The binder covers a patch of strands and loops on a cyclophilin-like fold protein from an uncultured Cohaesibacter species, a surface that mixes aromatic, aliphatic and polar side chains. All structures here are computed, and each outcome comes from a prediction model's score for the interface, not from an experiment.

Target: MANETRITLTVRDAVINAVLDDSSTSGDLLSRLPLTLDLQGYEFDFCGVMPVALAYDESEATVGWKDGDIAFGPGANWFTILYGGQEQSGSSGPLVKFGRITDPLSRLDQLPRSISVTINRAD

Starting design, a 66-residue minibinder: MSEEFRKAVEEAIKENPEEVLEILRERFEEFKENFPKIPSKTLKIGGEEFEPSPLDVEGALYLYEQ

The two are predicted to dock like this:
Amino acid sequence: MANETRITLTVRDAVINAVLDDSSTSGDLLSRLPLTLDLQGYEFDFCGVMPVALAYDESEATVGWKDGDIAFGPGANWFTILYGGQEQSGSSGPLVKFGRITDPLSRLDQLPRSISVTINRAD
Amino acid sequence: MSEEFRKAVEEAIKENPEEVLEILRERFEEFKENFPKIPSKTLKIGGEEFEPSPLDVEGALYLYEQ
Repeated sequence: MANETRITLTVRDAVINAVLDDSSTSGDLLSRLPLTLDLQGYEFDFCGVMPVALAYDESEATVGWKDGDIAFGPGANWFTILYGGQEQSGSSGPLVKFGRITDPLSRLDQLPRSISVTINRAD
Repeated sequence: MSEEFRKAVEEAIKENPEEVLEILRERFEEFKENFPKIPSKTLKIGGEEFEPSPLDVEGALYLYEQ
């Protein structure tokens, strides 16, 4: 899958590397950068709410994820970083996975429960 | 979703489905109305305390509202 776009997720002094795929969801998010979101940490994800719905193809809202996925939840405009629980992901509702963290996921373990994340292009 | 949360919901639904679904719907509305502020209290299901994510609560509603 060819054209990934590099982004950064900045939380205070930490800069975490990620990529977005070439989907319409990714293109929509990129058009809104830089974007700051407040996220809350849970057992398997950091979750926040997009200020507006991201575009998505209905066929791309699927059940299941891999650890590291970045996803949009159309049910309530969720923006989520799914850092765990891929083996239990089949019991959750569908999400549009459109990106992934490229740094070691242990870097997310070092973050506080409540974070303000600034998302921007890496270049 | 958390396996412990999923099992607790599944067992509690057998005993009192309407009560459990209402608990889940109320928490989901709290998430939607108050995000990014997090409810400060846990959610009690079947006598156990949990801190489910919005995705866990939404997923449980998706599975059991049928």

Each variant is made from the parent sequence, the best design so far, and compared with it.

## Variant 1: F35->L

The binder's loop residue F35 rests against target C47, G48 and V49. With leucine there, predicted affinity is essentially unchanged, and the parent stays. L35 makes no lasting contact, which suggests the phenylalanine's packing contributes little.

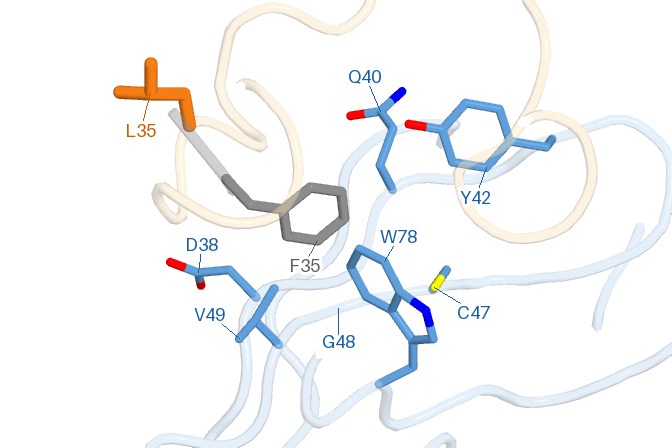
F35->L near target C47, G48 and V49, with the old side chain gray, the new one orange and target residues blue. Here and below, any dashes link polar atoms that lie close in one sampled model; some don't hold up in repeat predictions, and the text doesn't count them.

## Variant 2: F31->G/S53->N/L55->F

On the binder, F31 grazes target Y42 and W78, S53 lies against Y42, and L55, in helix 3, packs against W78, T80 and L95. Predicted affinity falls sharply, and the model cannot place the binder reliably. Phenylalanine may be too bulky at 55, but any of these changes could be responsible.

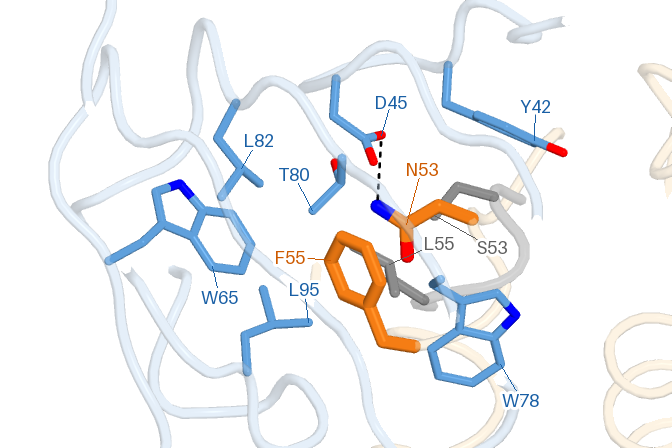
L55->F and S53->N with target Y42, W78, T80 and L95.

## Variant 3: P54->G

Binder P54, in helix 3, nestles against target Y42, C47 and W78. The glycine variant is inferior by the score. G54 only brushes W78, and binder S2 loses its hydrogen bond to target E43. Proline probably supplies both a nonpolar surface and a rigid backbone, and glycine offers neither.

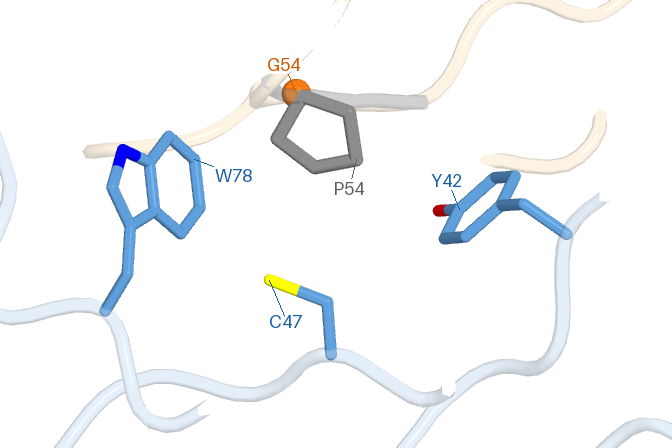
P54->G beside target Y42, C47 and W78.

## Variant 4: F28->Y/F35->Y

Binder F28, in helix 2, leans on target W78, while F35 covers C47, G48 and V49. Predicted affinity rises, and this becomes the parent sequence. Y28 keeps its packing and adds a hydrogen bond to W78, which binder F31 now packs against too. Y35 retains only V49. The new hydrogen bond is a plausible cause, though neither tyrosine is tested alone.

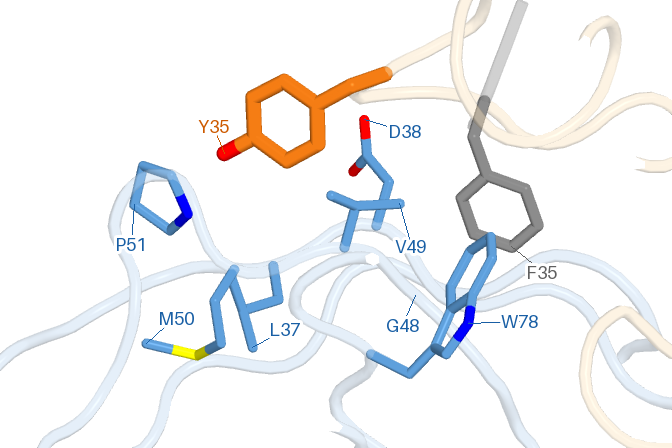
F35->Y with target G48, V49 and W78.

## Variant 5: E19->K/Y28->D/Y35->N

Binder E19 has no regular partner on the target, Y28 bonds to and packs against W78, and Y35 touches V49. This variant is expected to be a weaker binder. K19 and D28 make no persistent contact, and N35 scarcely reaches V49. Since leucine is tolerated at 35, losing the ring at 28 seems the likelier cause.

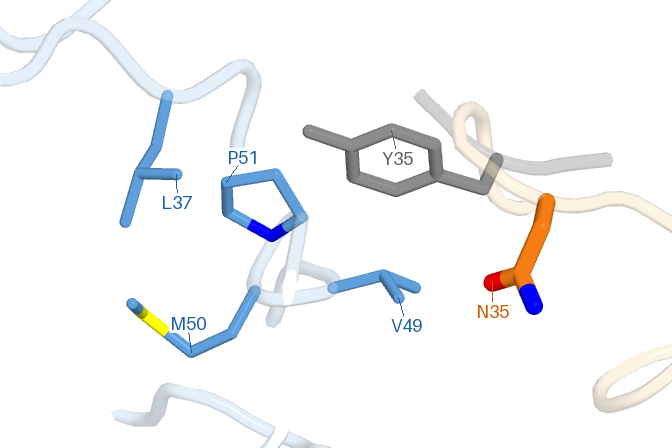
Y35->N near target V49 and M50.

## Variant 6: E51->A/S53->A/E58->P

Binder E51 forms a salt bridge with target R113, S53 sits against Y42, and E58 hydrogen-bonds to W78. The result is a large predicted loss, with no dependable binding pose. Removing the salt bridge could hurt, as could a proline within helix 3, and their effects cannot be separated.

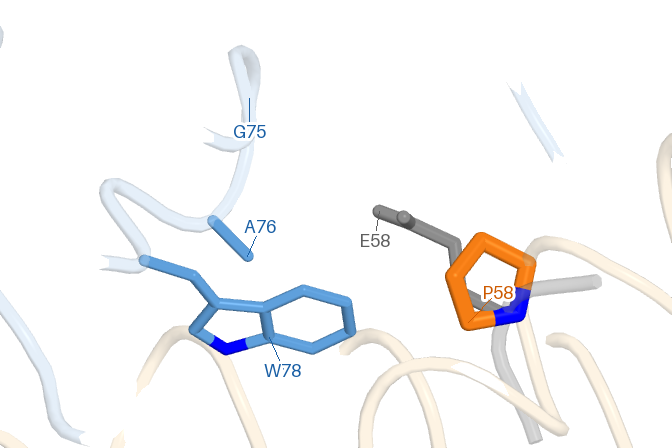
E58->P near target G75, A76 and W78.

## Variant 7: R6->Y/L55->F

Binder R6, in helix 1, just reaches target S91, and L55 sits against W78, T80 and L95. Predicted affinity is much lower, and the binder's placement is uncertain. Both variants carrying F55 fare this way, hinting that the ring does not fit, although neither isolates it.

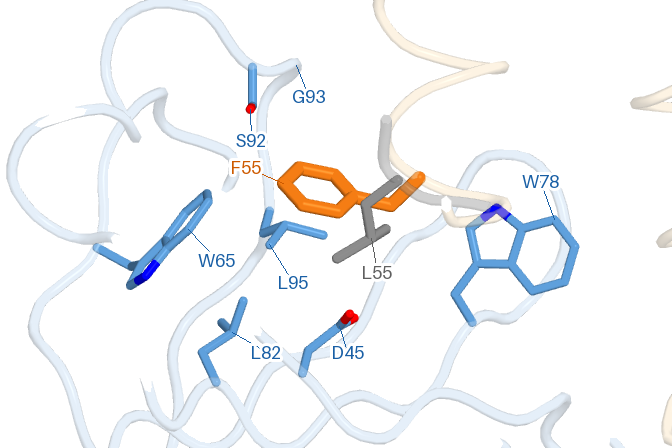
L55->F among target W65, W78 and L95.

## Variant 8: L55->I

This time binder L55, with the same neighbors W78, T80 and L95, becomes its isomer. The variant is superior by the score and takes over as parent. I55 packs against target W65, W78, S92 and L95, and its backbone hydrogen-bonds to that of G93. Binder E3, S40 and D56 gain hydrogen bonds to target Q88, Q40 and S92, respectively. With size unchanged, isoleucine's branching close to the backbone probably suits this largely nonpolar hollow better.

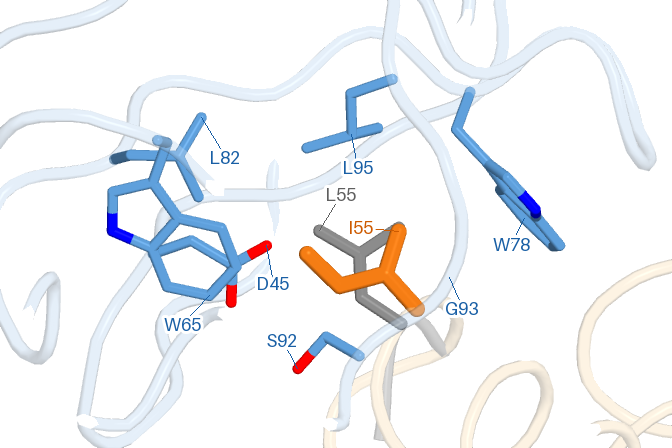
L55->I among target W65, W78, S92, G93 and L95.

## Variant 9: E58->L

In the new parent, binder E58 lies against target G93. Leucine makes predicted affinity fall steeply. L58 hardly touches W78, and binder I38 comes away from target C47 and W78, though I55 and Y62 add packing. This spot may prefer a polar side chain, but the contacts do not explain so large a drop.

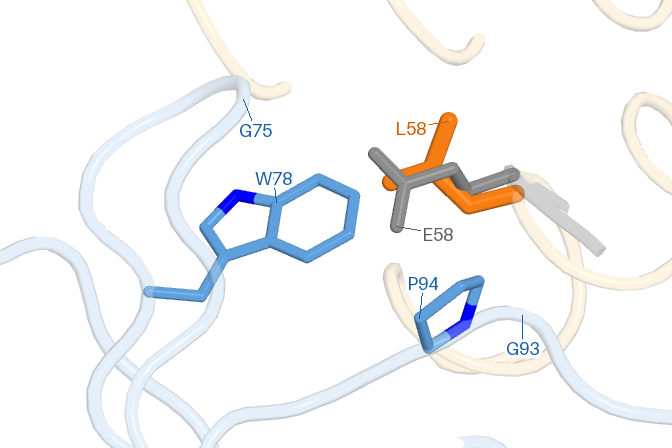
E58->L near target W78, G93 and P94.

## Variant 10: M1->T

The binder's first residue, M1, makes backbone hydrogen bonds with target Q88, S91 and S92 and packs against S91. Predicted affinity is lower with threonine. The binder shifts, T1 settles against target E43, and binder K32 and I38 lose packing on W78 and C47. The cost may come from this wider rearrangement.

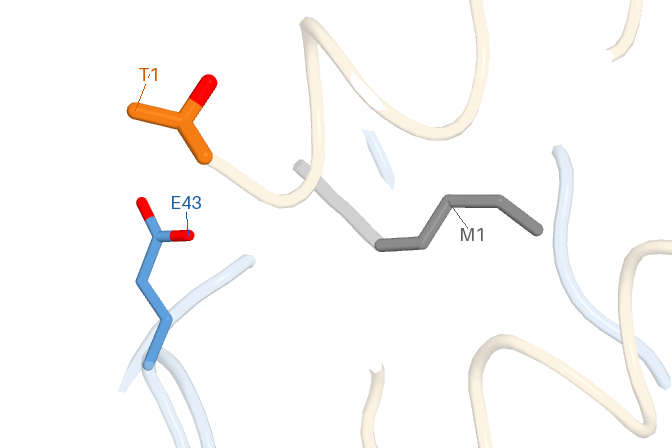
M1->T near target E43, with the old binder laid onto the new pose.

## Variant 11: G59->R

Binder G59, in helix 3, lightly touches target S91, S92 and G93. The arginine variant is far inferior by the score. R59 only skims those residues and S89, while the binder moves and M1 lets go of target Q88 and S91. Glycine likely allows a close approach that a long side chain obstructs.

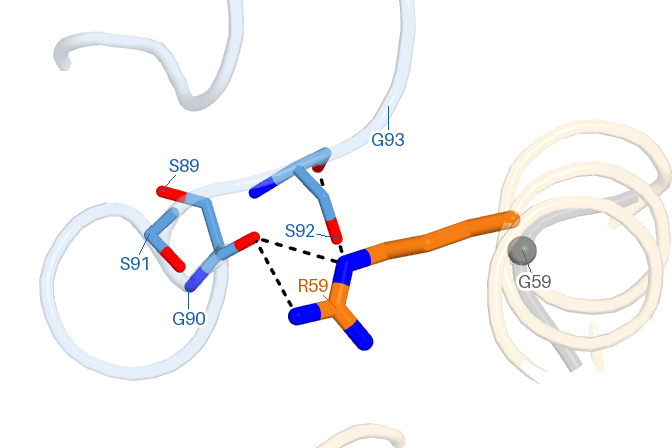
G59->R beside target S89, S91, S92 and G93.

## Variant 12: K37->S/S40->A/E58->R

Among the binder's loop residues, K37 has no stable contact and S40 hydrogen-bonds to target Q40. E58 rests on target G93. Together the changes give a large predicted loss. S37 and A40 hold no contact, while R58 packs against W78 and bonds to the backbone of P94. Binder Y28 loses its hydrogen bond to W78, so arginine may be disturbing the residues around that ring, though the lost Q40 bond could also matter.

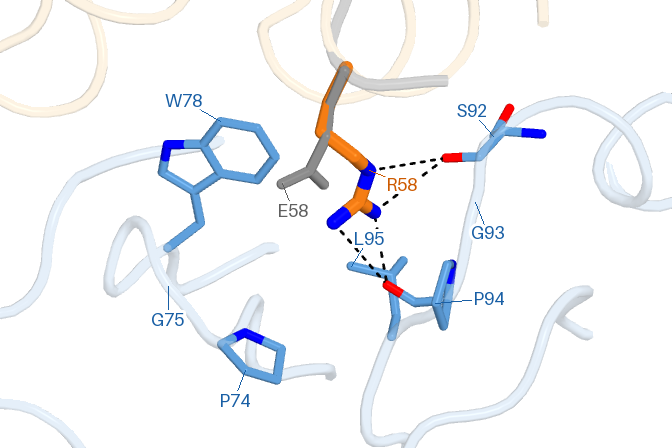
E58->R near target W78, G93 and P94.

## Variant 13: F31->H/P52->L

Binder F31 packs against target W78, and loop residue P52 grazes Y42. This variant is expected to be a much weaker binder. H31 and L52 make only glancing contact with W78 and Y42, respectively, and binder Y28 again loses its bond to W78. The smaller, more polar histidine may cover the tryptophan poorly, but L52 could share the blame.

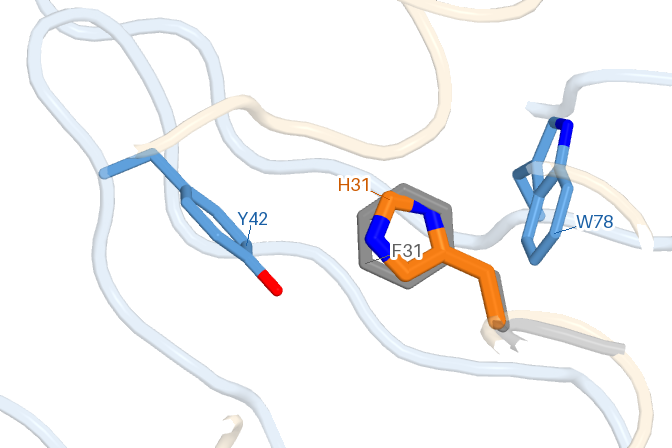
F31->H beside target Y42 and W78.

## Variant 14: S53->R/G59->N

Binder S53 now both packs against target Y42 and hydrogen-bonds to D45, while G59 sits by S91, S92 and G93. Predicted affinity drops heavily, and no trustworthy pose emerges. Both changes enlarge small residues facing the target, so crowding is a reasonable guess, even with the acidic D45 available to arginine.

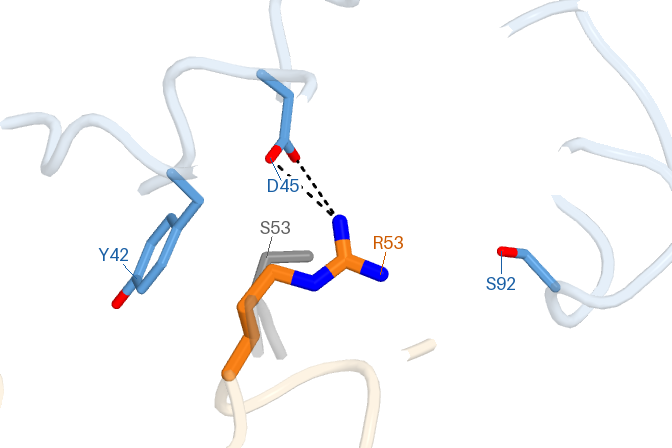
S53->R near target Y42, D45 and S92.

## Variant 15: S2->T/P17->R/P52->V

Binder S2 touches target F44, P17 has no consistent contact, and P52 brushes Y42. The combination is a predicted gain and becomes the parent. T2 packs against both E43 and F44, R17 remains without a partner, and V52 still only brushes Y42. Binder I55 adds packing on target C47 and T80, and Y62 on V63, while M1 releases Q88 and S91. Threonine's extra methyl group may help, but no change can be credited alone.

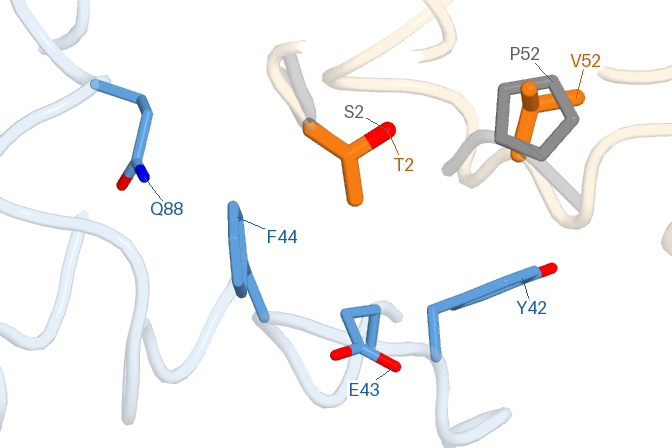
S2->T and P52->V with target Y42, E43 and F44.

## Variant 16: P54->E

Binder P54 still sits against target Y42, C47 and W78. With glutamate, predicted affinity is far lower, and the model finds no convincing placement. A negative charge in this nonpolar niche, close to target D45, is probably costly.

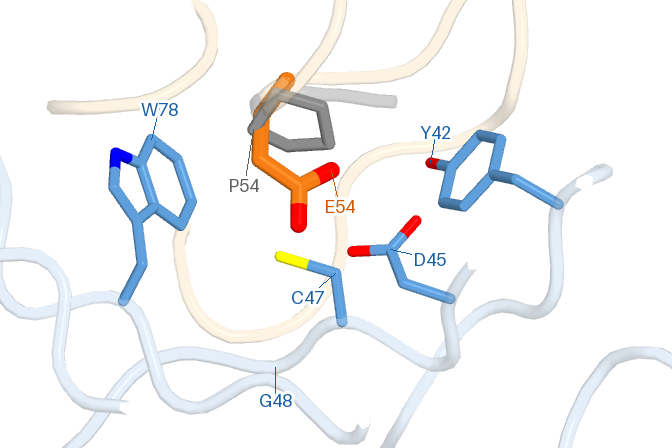
P54->E near target Y42, D45, C47 and W78, with the variant laid onto the earlier design's pose.

## What this target wants

The best design is variant 15, which carries F28->Y/F35->Y, L55->I and S2->T/P17->R/P52->V. Its predicted affinity is far higher than the starting design's, and its interface is modelled with confidence.

Final design: MTEEFRKAVEEAIKENREEVLEILRERYEEFKENYPKIPSKTLKIGGEEFEVSPIDVEGALYLYEQ

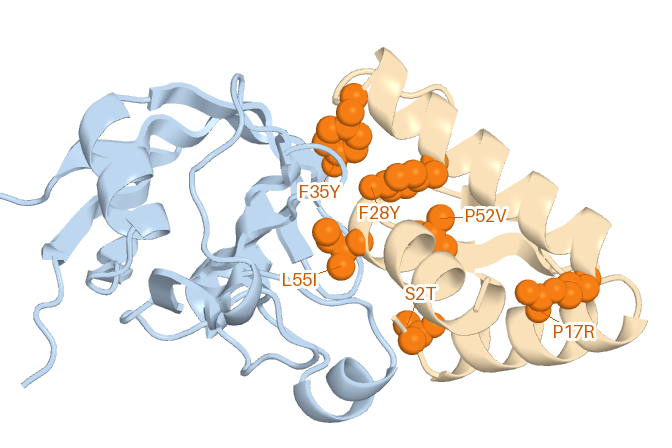
The whole final complex, with the target pale blue, the binder pale orange and side chains that differ from the start as orange spheres.

The predictions favor a binder that surrounds target W78 and its neighbors Y42 and C47. On the binder, that means a rigid proline at 54, isoleucine at 55 reaching T80 and L95, and aromatic rings at 28 and 31, with Y28 adding a hydrogen bond. Y35 ends up packing across this patch and bonding to target Y42 and C47, although its position tolerates leucine early on.

Around that center, the favored design keeps the binder's S53 bonded to target D45, E51 paired with R113 and Y62 against V63, G93 and P94, though none is tested alone. Glycine at 59, glutamate at 58 and methionine at 1 each outscore the replacements tried.

The changes to avoid, by these predictions, are glycine or glutamate at 54, bulk at 59 and leucine at 58. Phenylalanine at 55, large residues at 53 and the loss of either aromatic side chain at 28 or 31 also look unfavorable, but that evidence comes only from combined changes.